# Reading a minibinder interface on Helicobacter RsfS

One face of the Helicobacter ribosomal silencing factor RsfS combines a stretch of beta sheet with neighbouring helices, loops and the C-terminal tail. A 64-residue minibinder covers this surface with two helices. Here we compare a series of its variants, each with the best design so far. Every complex is a computed model, so structures and binding outcomes alike are predictions rather than measurements.

Target sequence: MTDDMLHNAQNLAQAVKDILDSKKAESIEIIDVANKGYLSQFVVIATAMAGKHALSLLHYLKEDLKARNVRFYAVDEESEDWIIIDLGEVIVHIFTENHRKKYNIEEFLAKTFKENVNI

Starting binder: SRIAKRELIIEYFKTLIKFVSNALKKYPNSKRYTKMYKKIKRLLKVAKELLKEARAEAKAAGLN

Predicted structure:
Amino acid sequence: MTDDMLHNAQNLAQAVKDILDSKKAESIEIIDVANKGYLSQFVVIATAMAGKHALSLLHYLKEDLKARNVRFYAVDEESEDWIIIDLGEVIVHIFTENHRKKYNIEEFLAKTFKENVNI
Amino acid sequence: SRIAKRELIIEYFKTLIKFVSNALKKYPNSKRYTKMYKKIKRLLKVAKELLKEARAEAKAAGLN
């Protein structure tokens, strides 16, 4: 995927998924949230085997995507159990397994706010 | 339960507010993060009202 193609939000989300998959992240999901009133066009959620792996995944994303001129607007790596990365049109969440199960945010993000109210 | 689900959604939005607030400390004039902060704050307010409704429903039904 060329650098120019990464300005397309869907292509950026796929590039994130491909990098995470190549580095052995699990349960990688891309969720289209453009029409659901959230913060970005896509959210990518992945599970790391441990906190050290989560930090390693962040480093691989930085290495690849910065070399391809993708801007990192903000990164929260304070807790290795839950890393948040803002790439603009894509927001990435990297969880350890226990935190992934606790919050189950992919179910929430897959629904509109009104749909979440009715559950 | 509806209460438990709504409590976890509130925790999620509080984490996002912390994330955006930290970004605003670094970039206080950011239009992007100012807009994100306002949107998350509105979503959090709605989520808190939904939790209040779920708790009121449970109290009326004798569940809590």

## The sheet around target Trp82 and Asp86

On binder helix 1, Tyr12 rests against target Trp82, His93 and Ile105 and hydrogen-bonds to His93. Binder Phe19 covers target Ala74, Val75, Asp76, Ile84 and Asp86. What's the verdict on p.Tyr12Trp with p.Phe19Ile?

Very unfavourable, with far weaker predicted binding. The design finds no reliable placement on the target. A larger ring may crowd one site while isoleucine underfills the other, but the two effects can't be separated.

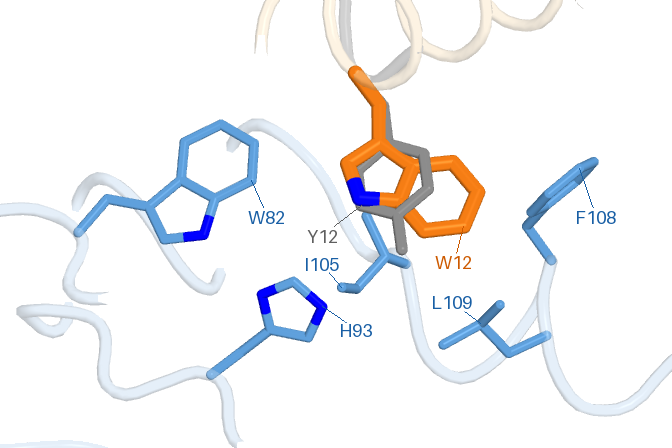
The p.Tyr12Trp variant laid onto the earlier pose, with the old side chain gray, the new one orange and target residues, including Trp82, His93 and Ile105, blue. Each close-up shows one of several predicted models, with close polar atoms joined by dashes; the discussion ignores those that don't recur across predictions.

Binder Ile9 touches target Phe108. On helix 2, Tyr33 lies against target Tyr73 and hydrogen-bonds to its backbone and to Asp86. How would binding shift with p.Ile9Met and p.Tyr33Leu?

It is predicted to weaken. Met9 still reaches target Phe108, but Leu33 only grazes Asp86. The lost hydrogen bonds are a plausible cause, though neither mutation is tested alone.

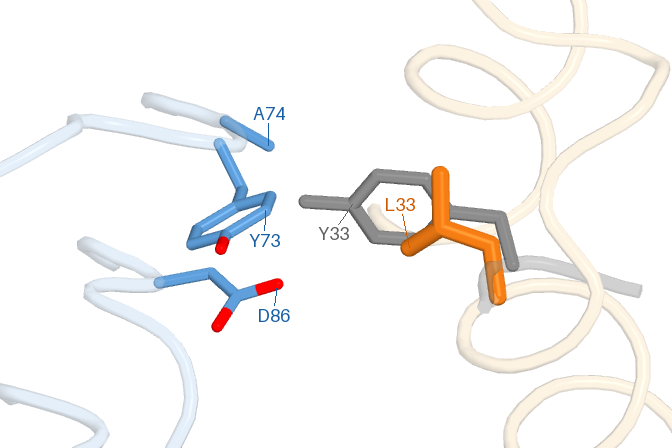
Binder p.Tyr33Leu beside target Tyr73, Ala74 and Asp86.

Arg32, on binder helix 2, forms a salt bridge with target Asp86 and a hydrogen bond to the Gly88 backbone. Does p.Arg32Trp, together with p.Tyr12Ile beside target Trp82, favour binding or disfavour it?

The prediction strongly disfavours the pair and offers no trustworthy complex. Tryptophan cannot replace arginine's charge, but either mutation could be responsible.

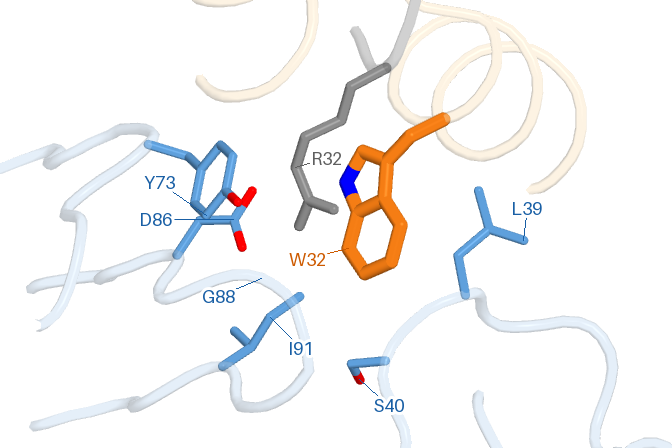
Binder p.Arg32Trp near target Tyr73, Asp86 and Gly88.

Binder Tyr12 and Tyr33 hydrogen-bond to target His93 and Asp86, respectively. Can we remove both hydroxyls, through p.Tyr12Phe and p.Tyr33Phe, without losing binding?

No, predicted binding drops. Both rings stay in contact, Phe12 around target Trp82 and Phe33 against Tyr73 and Ala74, but their hydrogen bonds disappear. At least one hydroxyl seems useful in this setting.

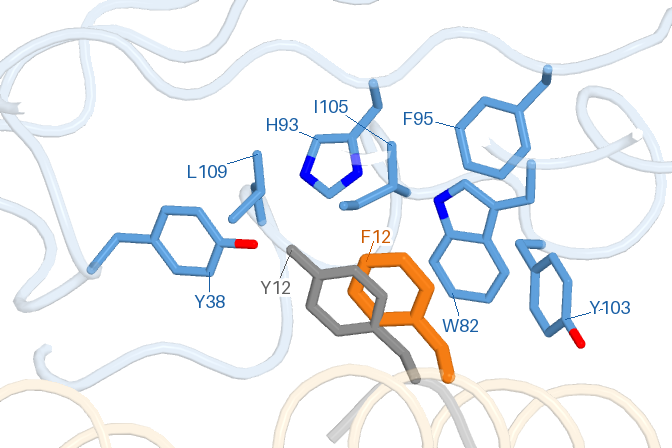
Binder p.Tyr12Phe among target Trp82, His93, Tyr103 and Ile105.

## Around target Leu39

Leu16, on binder helix 1, only brushes target Leu39, Ile84 and His93. Should a design with p.Leu16Phe bind worse than the best design so far, which is still the starting one?

Yes, it is predicted to bind worse. Phe16 does settle against target Ile84 and Ile91, so the contacts don't explain the loss. Touching more of the target is not always an advantage.

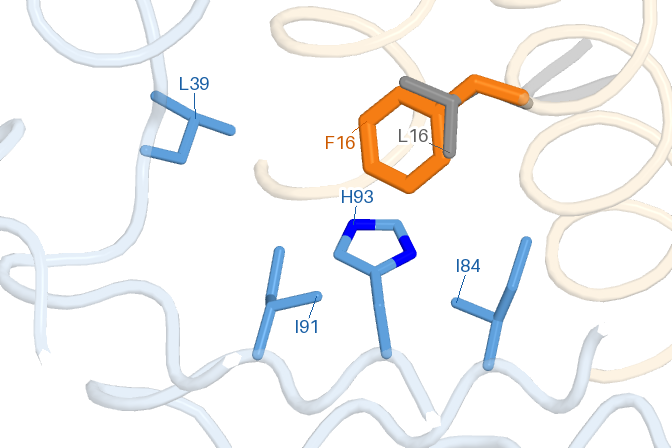
Binder p.Leu16Phe facing target Leu39, Ile84, Ile91 and His93.

At the same lightly engaged leucine, is p.Leu16His predicted to be an improvement?

No, it is a step backward, and the model cannot place the binder with confidence. Together with the phenylalanine result, this suggests that a rigid ring suits the spot less well than leucine.

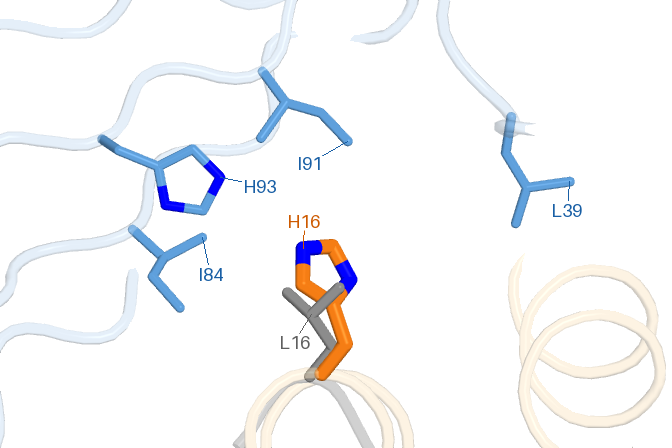
Binder p.Leu16His facing target Leu39, Ile84, Ile91 and His93.

Lys39, on binder helix 2, hydrogen-bonds to the backbone of target Gly37. What's the verdict on p.Lys39Val?

Neutral, with predicted binding about the same. Val39 loses the bond and scarcely reaches Gly37, which suggests that this link to a loop contributes little. The lysine stays.

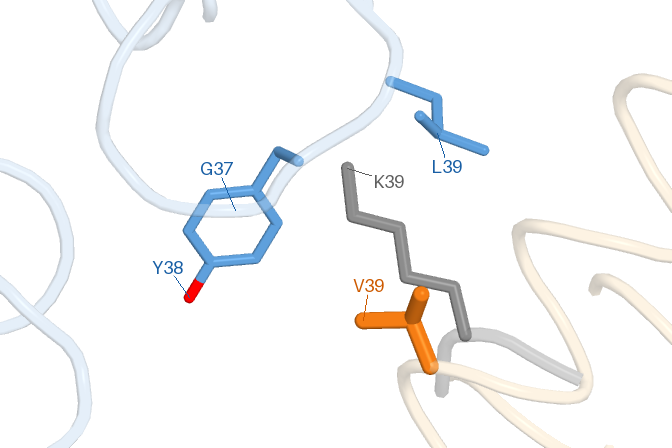
Binder p.Lys39Val beside target Gly37, Tyr38 and Leu39.

## From the target's tail across the sheet

Arg6, early in binder helix 1, makes only glancing contact with target Ile119. How would binding shift if the binder took on p.Arg6Leu?

It is predicted to strengthen, making this the best design so far. Leu6 nestles against target Val117, while binder Lys5 and Phe13 gain contacts with target Asn116 and Phe113, respectively. A nonpolar side chain probably suits the tail's greasy residues better than a charged one. Leu6 is carried forward.

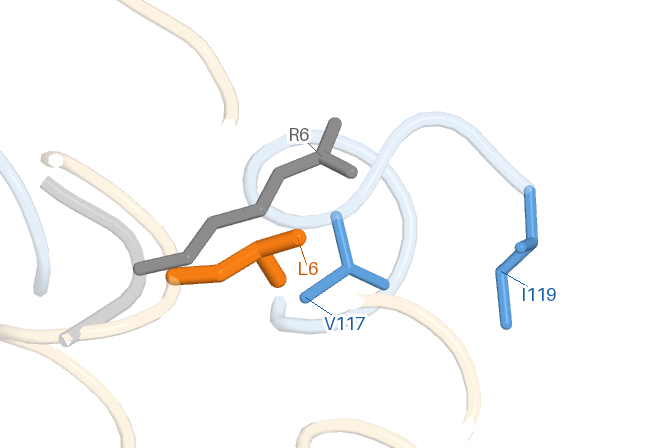
Binder p.Arg6Leu near target Val117 and Ile119.

Binder Phe19 spans the target's sheet, touching Val75 and Ile84 as well as the acidic Asp76 and Asp86. Does p.Phe19Lys favour binding or disfavour it?

It heavily disfavours predicted binding, leaving no dependable pose. Lysine could in principle pair with an aspartate, but this patch appears to need a broad hydrophobic ring. That also fits the earlier design containing Ile19.

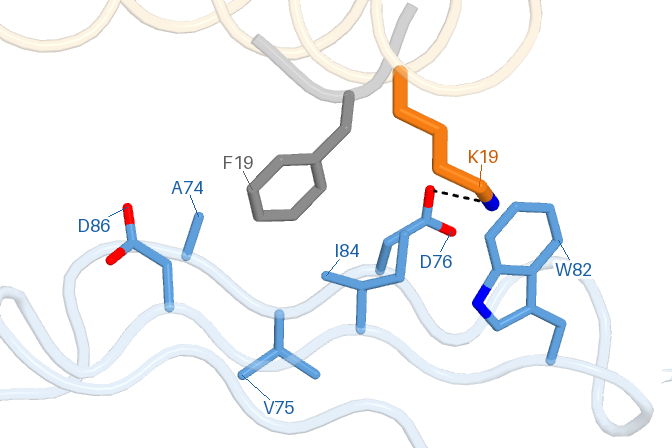
Binder p.Phe19Lys over target Val75, Asp76, Ile84 and Asp86.

Binder Arg32 now leans on target Tyr73 while keeping its bonds to Asp86 and Gly88. Can we order p.Arg32Thr without worrying about binding?

No, predicted binding falls sharply, and no convincing complex emerges. Threonine is short and uncharged, so the missing salt bridge is a likely contributor.

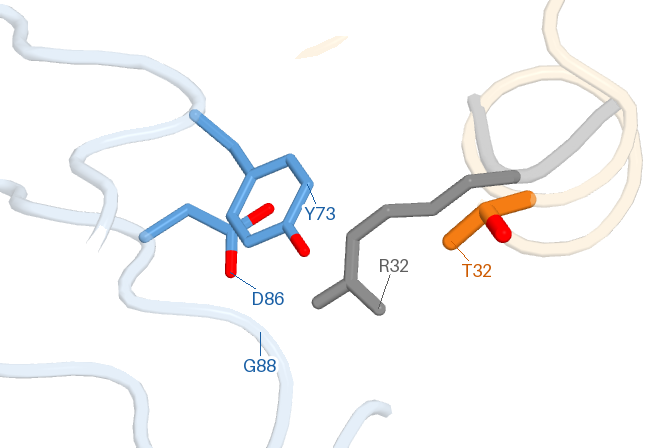
Binder p.Arg32Thr beside target Tyr73, Asp86 and Gly88.

On binder helix 1, Thr15 sits against target Trp82, and Leu16 skims Leu39, Ile84 and His93. Should p.Thr15Leu with p.Leu16Ser bind worse than the best design so far?

Yes, far worse in the prediction. Leu15 reaches target Trp82 and Tyr103, but Ser16 holds no lasting contact, and binder Phe19 and Ile40 lose touch with target Val75 and Leu39, respectively. A small polar residue may loosen the hydrophobic centre, though Leu15 could share the blame.

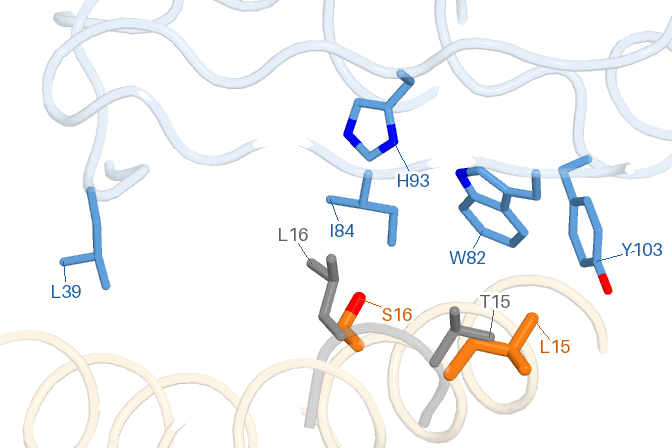
Binder p.Thr15Leu and p.Leu16Ser near target Leu39, Trp82, Ile84 and Tyr103.

Returning to binder Arg32, the partner of target Asp86 and Gly88, is p.Arg32Ser predicted to be an improvement?

No, it is a step backward. The binder shifts, Ser32 just brushes target Leu39, and helix 1 loses contacts with the target's tail. Both single substitutions point to a need for arginine's reach and charge, although the contacts don't reveal why serine costs less than threonine.

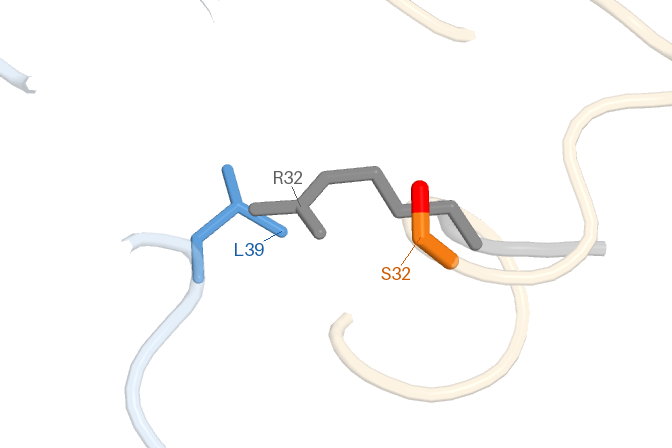
Binder p.Arg32Ser near target Leu39, with the old binder laid onto the new pose.

## The target's C-terminal helices and nearby loops

Arg2, on binder helix 1, hydrogen-bonds to the backbone of target Val117, while Val46, on helix 2, touches target Phe113. What's the verdict on p.Arg2Ile with p.Val46Gln?

Favourable: predicted binding improves, and both mutations join the best design so far. Ile2 rests on target Val117. Gln46 stays against target Phe113, which binder Ala47 and Leu50 now also touch. Closer packing around the tail may explain the gain, but neither mutation can take sole credit.

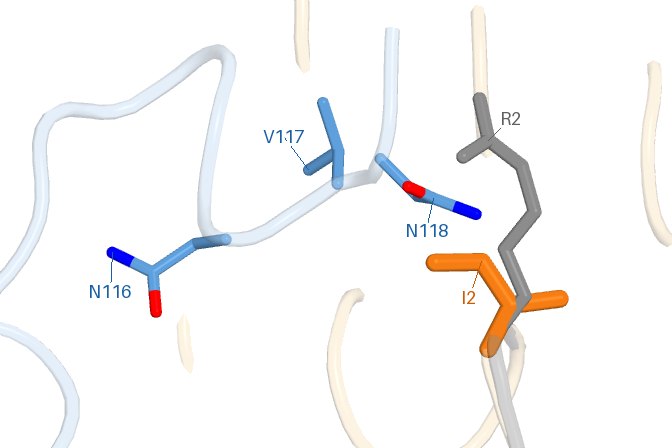
Binder p.Arg2Ile beside target Asn116, Val117 and Asn118.

In this design, binder Tyr12 contacts target Trp82, Ile105, Phe108 and Leu109, with no hydrogen bond to His93. Does p.Tyr12Ile on its own favour binding or disfavour it?

The prediction favours it by a large margin, and Ile12 is carried forward. The pose shifts, seating Ile12 among target Trp82, Tyr103, Ile105 and Phe108. Binder Leu6, Ile9 and Phe13 gain contacts with target Ile119, Thr112 and Val117, respectively, and binder Lys5 moves away from the like-charged target Lys111.

A compact hydrophobic residue may let the helix settle in a way that aromatic rings don't. The result also casts suspicion on p.Arg32Trp in the earlier pairing, although the surrounding sequence has changed since then.

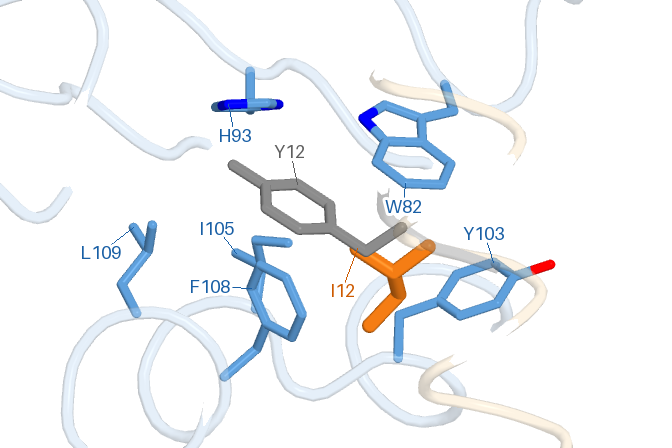
Binder p.Tyr12Ile among target Trp82, Tyr103, Ile105 and Phe108.

Leu8, on binder helix 1, lies against target Lys102 and Tyr103. Can we trim it with p.Leu8Ala without losing binding?

Yes, binding is expected to hold steady. Ala8 hardly reaches either residue, so this contact seems dispensable. With no clear gain, the leucine stays.

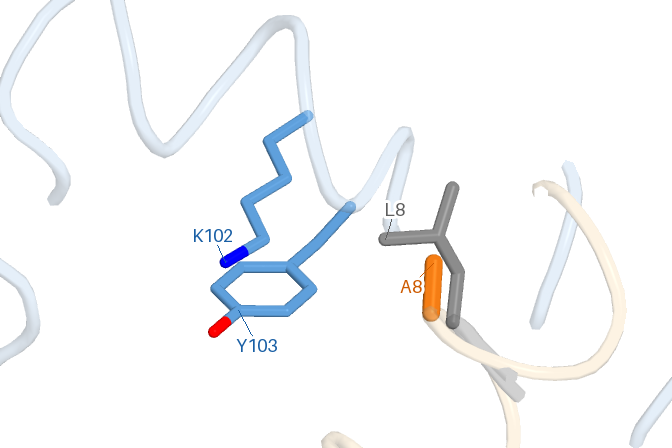
Binder p.Leu8Ala beside target Lys102 and Tyr103.

Binder Tyr33 now touches target Leu39 and hydrogen-bonds to Asp86. Binder Lys39 meets target Phe113 and bonds to the backbone of target Lys36. Should p.Tyr33Asn with p.Lys39Trp bind worse than the best design so far?

Yes, it is predicted to bind far worse. Trp39 finds target Gly37, Thr112 and Lys114, but Asn33 scarcely reaches Asp86, and binder Phe13 and Met36 lose target Phe113. The shorter residue may give up an anchor, the bulkier one may disturb the tail, or both.

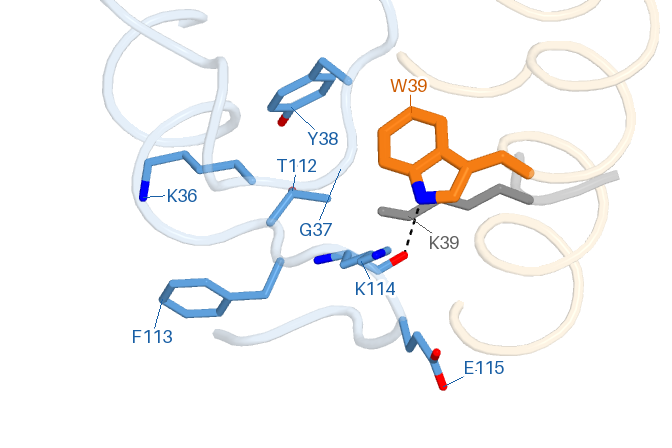
Binder p.Lys39Trp near target Gly37, Thr112, Phe113 and Lys114.

## The whole interface

The best design overall carries p.Arg2Ile, p.Arg6Leu, p.Tyr12Ile and p.Val46Gln. It is predicted to bind far better than the start, and its interface is modelled with confidence.

Final binder: SIIAKLELIIEIFKTLIKFVSNALKKYPNSKRYTKMYKKIKRLLKQAKELLKEARAEAKAAGLN

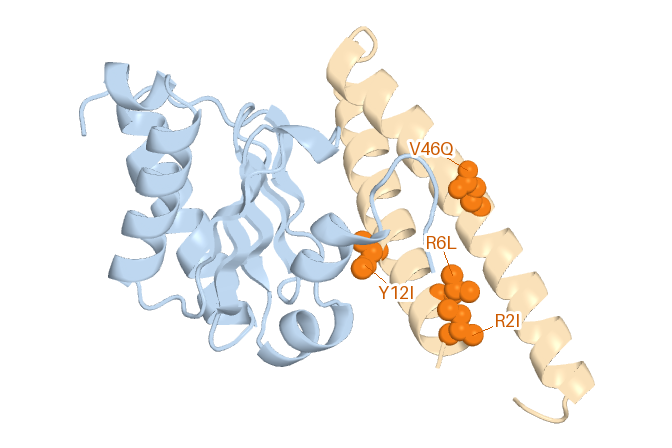
The final complex, with the target pale blue, the binder pale orange and the side chains that differ from the start as orange spheres.

Along binder helix 1, the predictions favour hydrophobic side chains of particular shapes: a broad ring at 19 over the sheet, leucine at 16, compact isoleucine at 12 beside target Trp82, and leucine at 6 against the tail. Binder Phe13 and Leu43 also line the tail, and Gln46 hydrogen-bonds to it, though Gln46 is tested only alongside Ile2.

On helix 2, they favour a polar anchor at target Asp86, built from the binder's long, positive Arg32 and probably the Tyr33 hydroxyl. Every design that replaces Tyr33 fares worse, but each carries a second mutation. Binder positions 8 and 39 tolerate smaller residues.

The changes to avoid, according to the models, are shortening Arg32, putting lysine at 19 and introducing a ring at 16. The favoured binder keeps its hold on the target's sheet while offering nonpolar surface to the C-terminal helices and tail.